# Antibody substitutions at a thioredoxin surface

The target is thioredoxin from Bacteroidota: MAEFQNILQSGKLVLVDFSAEWCGPCKMMAPVLKEVKERLGDAVTILKVDVDRNPAAARAYEVQGVPTLVLIRSGKTLWRQSGAMPAHQLMQIIQQHS

The starting antibody Fv, numbered sequentially along each chain: VH: QVQLVQSGAEVKKPGASVKVSCKASGYTFTRYALHWVRQAPGQGLEWMGNITPYKGDTNYAEKFKNRVTMTRDTSISTAYMELSRLRSDDTAVYYCAREDYYIALAYWGQGTLVTVSS VL: DIVMTQSPLSLPVTPGEPASISCRSSQNLFAEFNVDLLEWYLQKPGQSPQLLIYKASNRASGVPDRFSGSGSGTDFTLKISRVEAEDVGVYYCFQSSDYPYTFGQGTKVEIK

Predicted structure:
Amino acid sequence: MAEFQNILQSGKLVLVDFSAEWCGPCKMMAPVLKEVKERLGDAVTILKVDVDRNPAAARAYEVQGVPTLVLIRSGKTLWRQSGAMPAHQLMQIIQQHS
Amino acid sequence: QVQLVQSGAEVKKPGASVKVSCKASGYTFTRYALHWVRQAPGQGLEWMGNITPYKGDTNYAEKFKNRVTMTRDTSISTAYMELSRLRSDDTAVYYCAREDYYIALAYWGQGTLVTVSS
Amino acid sequence: DIVMTQSPLSLPVTPGEPASISCRSSQNLFAEFNVDLLEWYLQKPGQSPQLLIYKASNRASGVPDRFSGSGSGTDFTLKISRVEAEDVGVYYCFQSSDYPYTFGQGTKVEIK
């Protein structure tokens, strides 16, 4: 978790994907995030957080369901949304906050 | 409605083991961690560990790590806590409690008294 | 291990008067996530514990507004603005920030 805070405080744009192994829609996000990373490269850092293995992080970010996507820069939440979404829409959101 | 119903009181001799059950209802059993907490007579609450029922992963307090085993049977929505090599100071009420959103111990079972005596 | 220290351990009260319970953490609970993962529980005589407060200051559903939590980091307080007879029992603070999770020693509130 010290590594988690270091990443969030780095000044880079960070997209956090809160997920769980029992979550069917979370599996649909894997190809979405891959496409986002391929197209945006170093413009965004993508971090996957399993809520069962990281319960304190899930409690801290008030994760009520999975998937939950949170966009962060310098420790500040810029945007969040529960539920899966397509890569095109997610890339637009990331670029709006770049 | 979330309910946690625990097995009945037990009397054990030193050196024995005890296995306490916690049957869950009113929610999807595999989606929430279950914690075990004990309370010796006249004493405070003590966290023992938890289990995440989907894969059965556990976290134990160091004090209990070598004597406790937490398991579950997802087919009957039931968690178990087994404590071995019992001593008289293991006499306590044992609680299961379910995690929720922002809350570690949101829903509690009724408790199970385990008495360890010669 | 994070040690949670409560004071007082015994708190006799007169109904209608305020009560205040202190909880101190051996480590800063705010530092890891900028959120205090601190909870308060009440155990009434003969009952299982019940949640009162989560994240240091948020009242759980159904908890009367005479209960309030405050503090951050290492120092936390539970206040009861006017104690009622049904408020007797043992109050525990609890941290869920880092394993192992730990309780305070408890504060027994009773009518004097």

Every structure and binding outcome here is a computational prediction, and none has been measured in an experiment.

## CDR-L1, the third loops and CDR-H2

What does lysine in place of VL Phe33, in CDR-L1, do to the starting design?

The predicted effect is negative, so the starting design remains the reference, the best design so far and the base for the next step. The phenyl ring lies against target Met1, Phe4, Ala56, Ala57 and Ala60, whereas lysine finds no lasting partner. Leaving this hydrophobic patch with no replacement contact from the new side chain probably outweighs the gains elsewhere, such as VL Glu32 reaching target Tyr61.

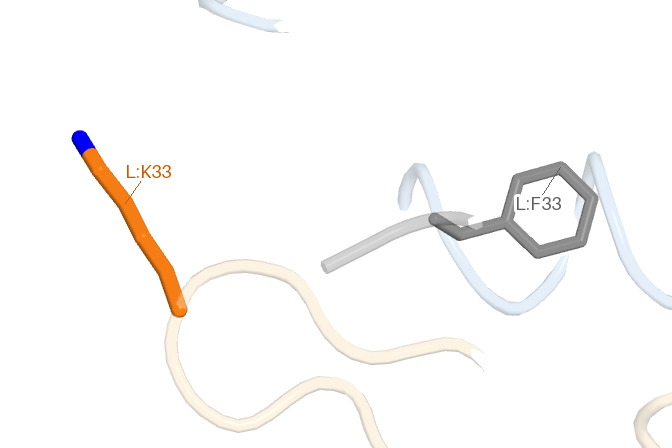
Lysine in place of VL Phe33, with the old binder overlaid on the new pose; old side chains are gray, new ones orange and target residues blue, though none is near enough to draw here. The close-ups each come from a single predicted structure, whose polar contacts are dashed; some don't hold up in repeat predictions, and the text doesn't count them.

How does the design fare with arginine in place of both VH Tyr102 in CDR-H3 and VL Ser96 in CDR-L3?

The calculation strongly disfavors the pair, and it is dropped. In the reference, the tyrosine rests on target Glu62 and Gln64, and the serine hydrogen-bonds to target Arg59. The variant cannot be placed reliably on the target. A bulky positive side chain beside Arg59 is a plausible problem, but this step does not separate the two substitutions.

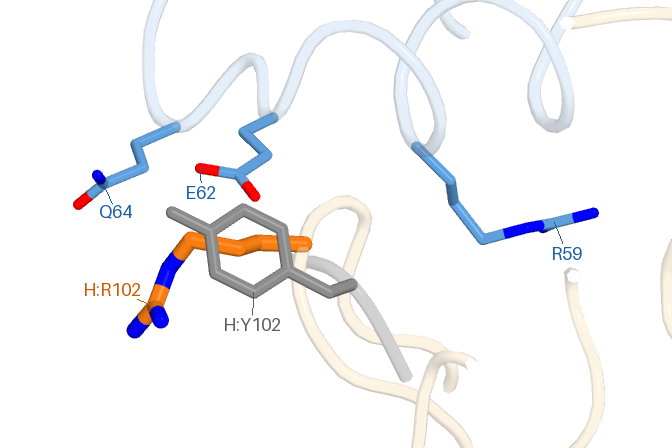
Arginine in place of VH Tyr102, with target Arg59, Glu62 and Gln64.

What follows from isoleucine in place of VH Thr52 and glutamate in place of VH Asp57, both in CDR-H2?

The predicted effect is positive, and both substitutions enter the reference. Threonine only grazes target Asp52, while the larger isoleucine packs against it. Glutamate keeps the salt bridge to target Arg53 with a longer reach, and VH Tyr101 gains a hydrogen bond to the backbone of target Gln64. Closer packing with the charge pair preserved may explain the gain, though neither substitution can be credited alone.

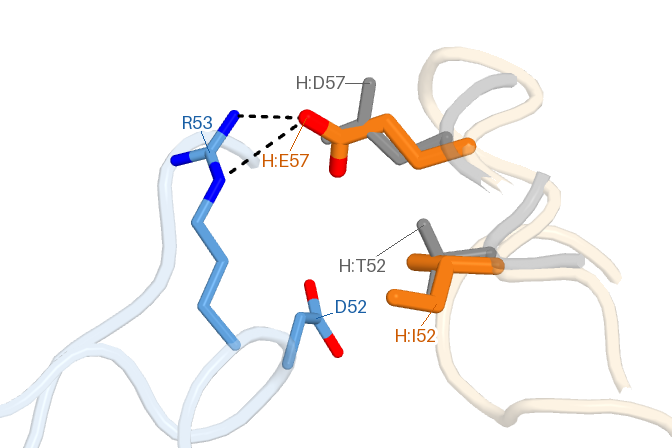
Isoleucine in place of VH Thr52 and glutamate in place of VH Asp57, with target Asp52 and Arg53.

## Around the target's N-terminus and Gln64

Does serine in place of VL Glu32, in CDR-L1, make a difference?

The predicted effect is neutral, and the reference keeps glutamate. That side chain lies against target Met1, while the shorter serine merely brushes target Gln5. The contact with the target's first residue therefore seems to contribute little.

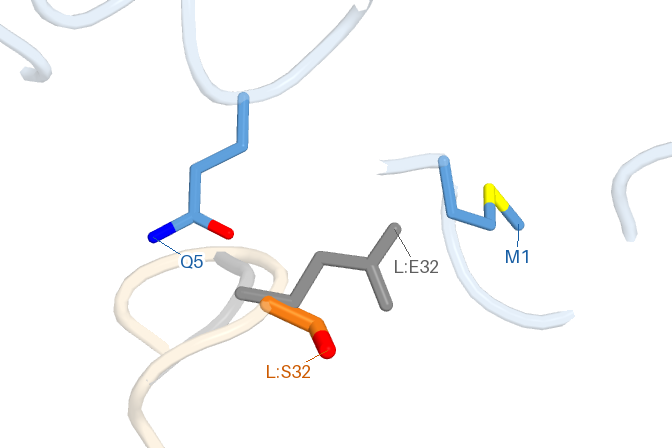
Serine in place of VL Glu32, with target Met1 and Gln5.

What happens with histidine in place of VH Tyr101 in CDR-H3 and proline in place of VL Leu37 in CDR-L1?

This step is strongly disfavored by the calculation and is not kept. The tyrosine packs against target Val63 and Gln64 and hydrogen-bonds to the Gln64 backbone, while the leucine touches target Ala56 and Arg59. No trustworthy arrangement emerges for the variant. Proline restricts the backbone and could distort CDR-L1, although the histidine may contribute too.

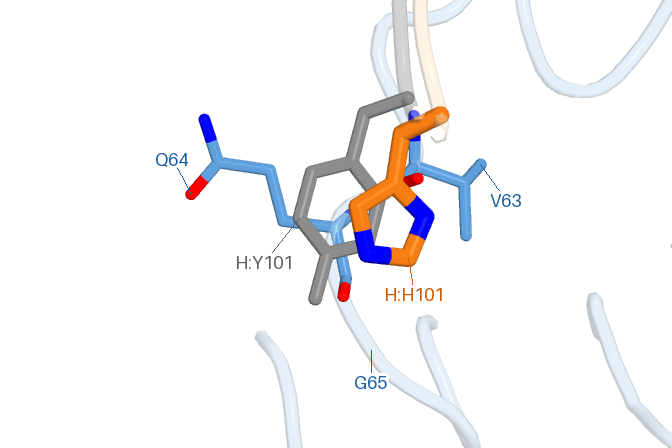
Histidine in place of VH Tyr101, with target Val63, Gln64 and Gly65.

How does phenylalanine in place of VH Ile103 in CDR-H3, together with histidine in place of VL Phe33, compare with the reference?

The calculation finds them about equal, so the reference stands. Either side chain at VH 103 only skims target Arg59. At VL 33, the more polar histidine keeps target Ala56 but gives up Phe4, Ala57 and Ala60. VH Tyr102 also stops packing against target Gln64. Meanwhile VL Lys55 in CDR-L2 settles against target Ala60 and hydrogen-bonds to its backbone, which may offset these losses.

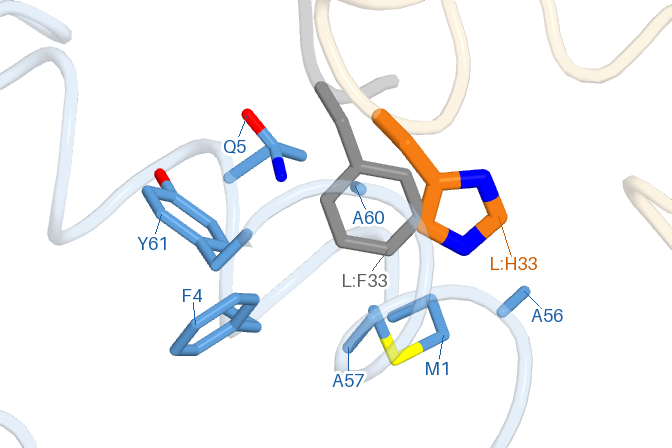
Histidine in place of VL Phe33, with target Met1, Phe4, Gln5, Ala56, Ala57, Ala60 and Tyr61.

What comes of aspartate in place of VH Arg31 in CDR-H1 and tyrosine in place of VL Glu32?

Their predicted effect is negative, and neither is retained. Arginine lies against target Trp22, while the short aspartate holds no steady contact. The tyrosine exchanges target Met1 for packing and a backbone hydrogen bond with Gln5. In CDR-H2, VH Tyr54 and Lys55 stop packing against target Glu21, and VH Glu57 loses its salt bridge. These losses seem to outweigh the gains, which include added contacts with target Arg59 and Ala60.

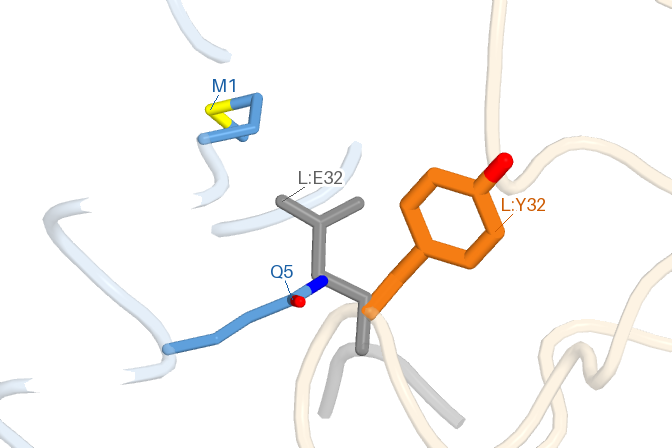
Tyrosine in place of VL Glu32, with target Met1 and Gln5.

## CDR-H3 and its neighbors

What is the effect of phenylalanine in place of VH Tyr102?

It is neutral in the calculation, and tyrosine stays. Tyrosine packs against target Glu62 and Gln64 and hydrogen-bonds to the latter. Phenylalanine, which lacks the hydroxyl, keeps only the Glu62 contact. This position's link to Gln64 thus appears dispensable.

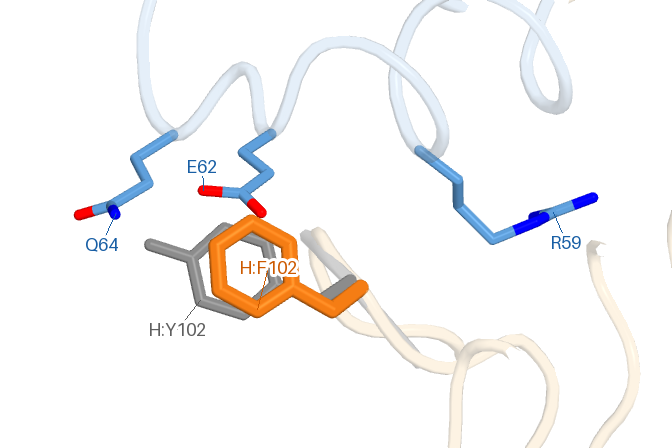
Phenylalanine in place of VH Tyr102, with target Arg59, Glu62 and Gln64.

Where do tryptophan in place of VH Glu57 and asparagine in place of VH Tyr101 leave the design?

The prediction is essentially unchanged, and so is the reference. Tryptophan gives up the salt bridge to target Arg53 but spreads its broad ring across Glu21, Asp52 and Arg53. Asparagine still touches target Gln64, without the tyrosine's backbone hydrogen bond or its contact with Val63. Wider packing may balance the lost polar interactions, though the separate effects are unknown.

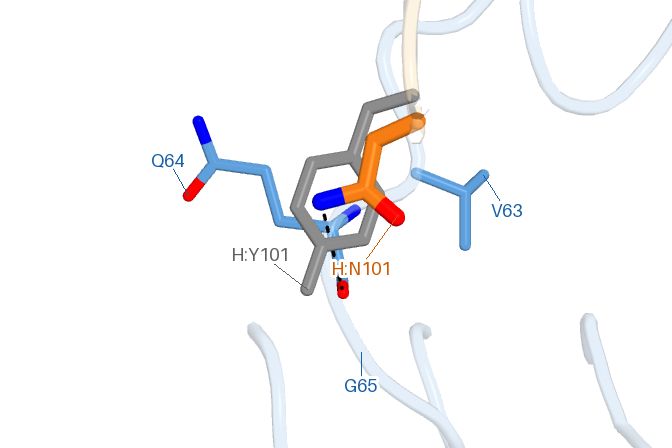
Asparagine in place of VH Tyr101, with target Val63, Gln64 and Gly65.

What if phenylalanine in place of VH Tyr102 is combined with aspartate in place of VL Glu32?

The calculation neither favors nor disfavors the combination, which is not adopted. Here phenylalanine rests on both target Glu62 and Gln64, lacking only the hydrogen bond, and aspartate touches target Met1 as glutamate does. Both substitutions are conservative, and the preserved packing fits the level result.

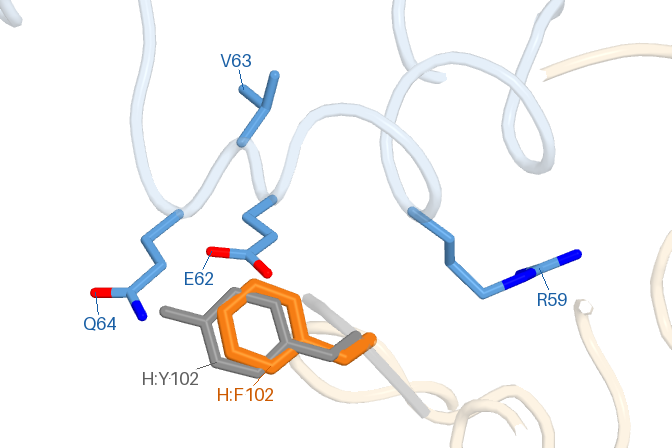
Phenylalanine in place of VH Tyr102, with target Arg59, Glu62, Val63 and Gln64.

How does the interface respond to aspartate in place of VH Ala104, in CDR-H3?

The predicted effect is strongly negative, so alanine remains. In the reference it scarcely reaches target Arg59, whereas aspartate packs against that residue and forms a salt bridge. However, VH Glu99 now sits near the like charge of target Asp52, and VH Tyr101 loses its hydrogen bond to the target Gln64 backbone. Fitting a carboxylate here, with VH Glu99 already serving Arg59, may cost more in lost hydration and loop rearrangement than the bridge returns.

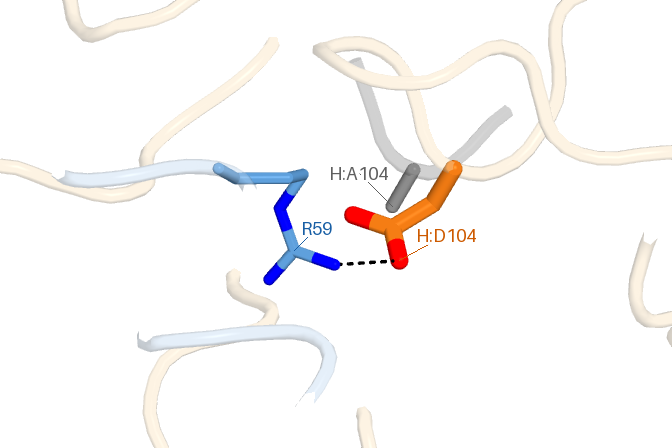
Aspartate in place of VH Ala104, with target Arg59.

## From target Glu21 and Trp22 across to Glu62

What results from leucine in place of VH Arg31 and tryptophan in place of VH Tyr54, in CDR-H1 and CDR-H2 respectively?

The pair is heavily disfavored by the calculation and is discarded. Both original residues lie against target Trp22, and the tyrosine also meets target Glu21. The variant's modelled complex is too uncertain for its contacts to be read. A branched side chain and a larger ring may fit poorly around Trp22, even though both are hydrophobic.

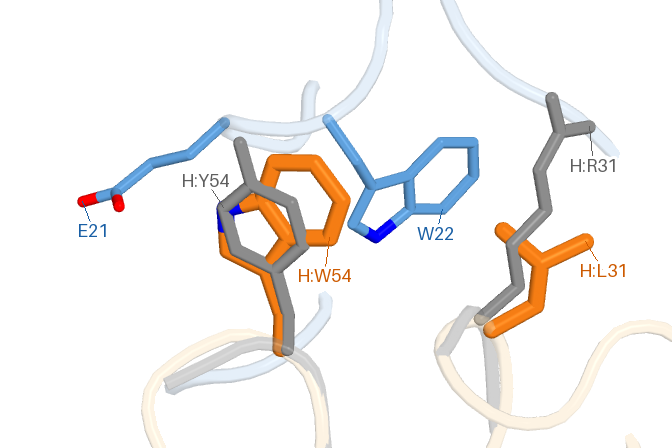
Leucine in place of VH Arg31 and tryptophan in place of VH Tyr54, with target Glu21 and Trp22.

Within CDR-H2, what do arginine in place of VH Tyr54 and histidine in place of VH Lys55 do?

They have a large negative predicted effect, and the reference is kept. Arginine retains the tyrosine's contact with target Trp22 but loses Glu21. Lysine packs against Glu21 and forms a salt bridge with it, while the mostly uncharged histidine hardly touches it. Releasing Glu21 at both positions, or losing the tyrosine ring, could be responsible, so the salt bridge cannot be singled out.

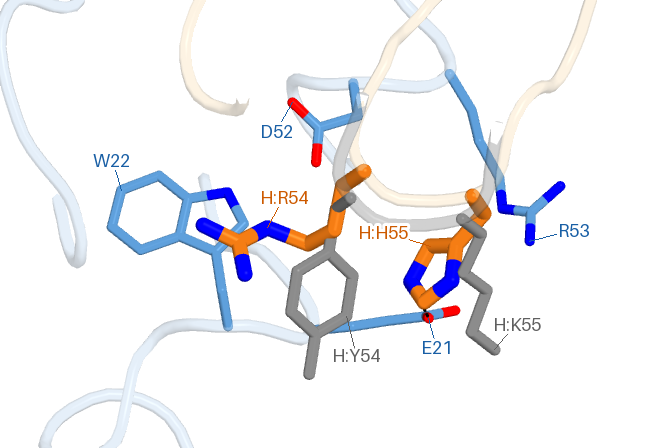
Arginine in place of VH Tyr54 and histidine in place of VH Lys55, with target Glu21, Trp22, Asp52 and Arg53.

How do glutamine in place of VH Tyr102 and arginine in place of VL Phe33 fare together?

The predicted effect is neutral, and neither is carried forward. Glutamine keeps target Glu62 but not Gln64, and VH Tyr101 loses its bond to the Gln64 backbone. Arginine leaves the hydrophobic patch to lie against target Tyr61 and hydrogen-bond to the Ala60 backbone, near the like charge of target Arg80. VL Glu32 also picks up target Phe4 and Tyr61. Unlike lysine at VL 33, arginine finds new partners, which may compensate.

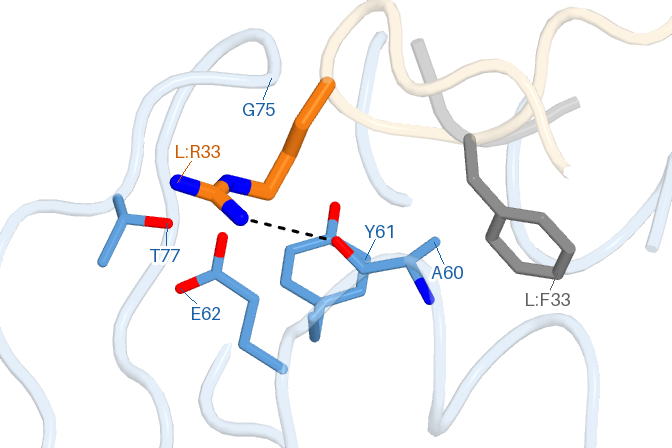
Arginine in place of VL Phe33, with the old binder overlaid on the new pose, beside target Ala60, Tyr61, Glu62, Gly75 and Thr77.

## Around target Arg53 and Arg59

What does phenylalanine in place of VH Glu57 do on its own?

It is disfavored by the calculation, and glutamate stays. The ring packs against target Arg53 but cannot form the salt bridge. It also lacks the wider contacts that tryptophan makes here, which suggests that packing against Arg53 alone does not repay the lost charge pair.

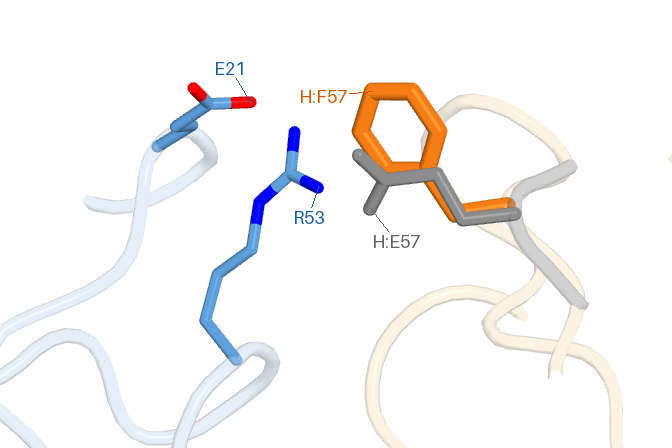
Phenylalanine in place of VH Glu57, with target Glu21 and Arg53.

What is the outcome of proline in place of VH Tyr54 with threonine in place of VL Ser96?

The predicted effect is negative, leaving the reference as it is. Threonine preserves the serine's hydrogen bonds to target Arg59. Proline touches target Glu21 but loses Trp22, and VH Lys55 no longer packs against Glu21. Although VL Glu32 gains a backbone hydrogen bond to target Gln5, the missing tyrosine ring probably matters more, an inference this paired step cannot confirm.

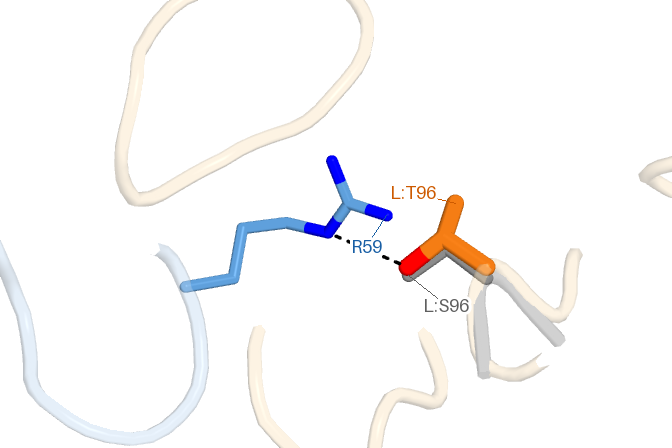
Threonine in place of VL Ser96, with target Arg59.

How does the design respond to aspartate in place of VL Ser96?

The calculation favors it, and it joins the reference. Aspartate keeps the backbone hydrogen bond to target Arg59 and replaces the serine's other hydrogen bond with packing and a salt bridge. VL Lys55 gains a bond to the Arg59 backbone, while VL Leu37 stops packing against Arg59 and VH Tyr102 against target Gln64. An acid probably suits this site better than VH 104 because a polar group here already points at the arginine.

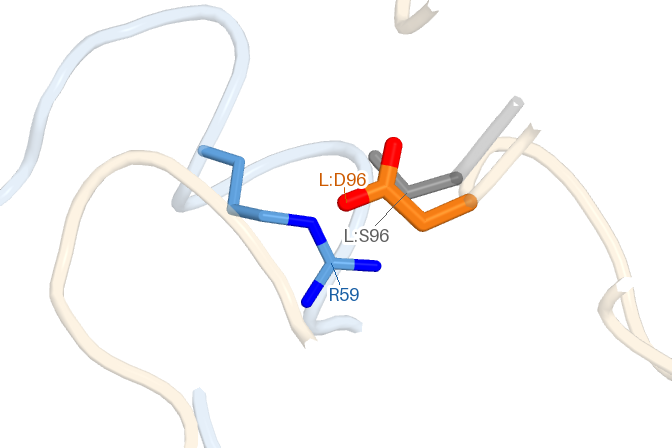
Aspartate in place of VL Ser96, with target Arg59.

What happens with leucine in place of VH Ala33 in CDR-H1 and serine in place of VH Lys55?

The predicted effect is positive, and both are carried forward. Alanine has no stable target contact, but the longer leucine reaches target Asp52. Serine only grazes target Glu21 and Arg53, giving up the lysine's packing and salt bridge with Glu21 while removing a positive charge near Arg53. Added packing, reduced repulsion or both may account for the gain.

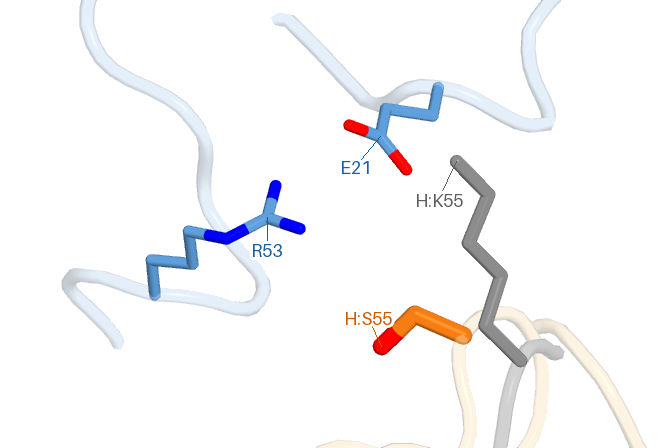
Serine in place of VH Lys55, with target Glu21 and Arg53.

## The whole interface

The best design overall carries VH Leu33, Ile52, Ser55 and Glu57 together with VL Asp96. The calculation strongly favors it over the start and predicts its interface with confidence.

Its sequence is: VH: QVQLVQSGAEVKKPGASVKVSCKASGYTFTRYLLHWVRQAPGQGLEWMGNIIPYSGETNYAEKFKNRVTMTRDTSISTAYMELSRLRSDDTAVYYCAREDYYIALAYWGQGTLVTVSS VL: DIVMTQSPLSLPVTPGEPASISCRSSQNLFAEFNVDLLEWYLQKPGQSPQLLIYKASNRASGVPDRFSGSGSGTDFTLKISRVEAEDVGVYYCFQDSDYPYTFGQGTKVEIK

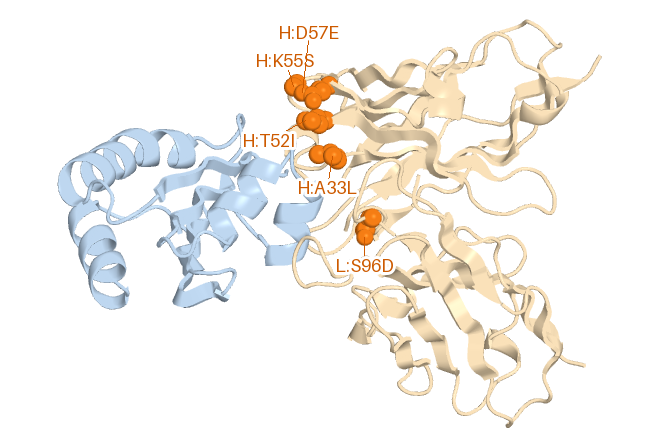
The whole final complex, with the target pale blue, the binder pale orange and side chains that differ from the start as orange spheres.

The predictions favor well-placed acids facing the target's arginines. Target Arg59 pairs with VH Glu99 and VL Asp96 and hydrogen-bonds to VL Tyr101, while target Arg53 pairs with VH Glu57. Nearby, they favor aliphatic bulk at VH 33 and 52 against target Asp52 and a small neutral residue at VH 55, though each of these was tested only in a pair.

Packing carries much of the rest. VH Arg31 and Tyr54 lie against target Trp22, and every step that replaces either is disfavored, always alongside another substitution. VL Phe33 covers the hydrophobic patch around target Phe4 and Ala60, and VH Tyr101 and Tyr102 meet the target's Glu62 to Gln64 loop, where VL Lys55 adds a salt bridge. There is some latitude, with serine tolerated at VL 32 and phenylalanine at VH 102.

The predictions argue against aspartate at VH 104, lysine at VL 33 and phenylalanine at VH 57. Paired steps also cast doubt on proline at VL 37 and arginine at VL 96. A new salt bridge appears to help predicted binding to this target only where the surrounding loops can accommodate the charge.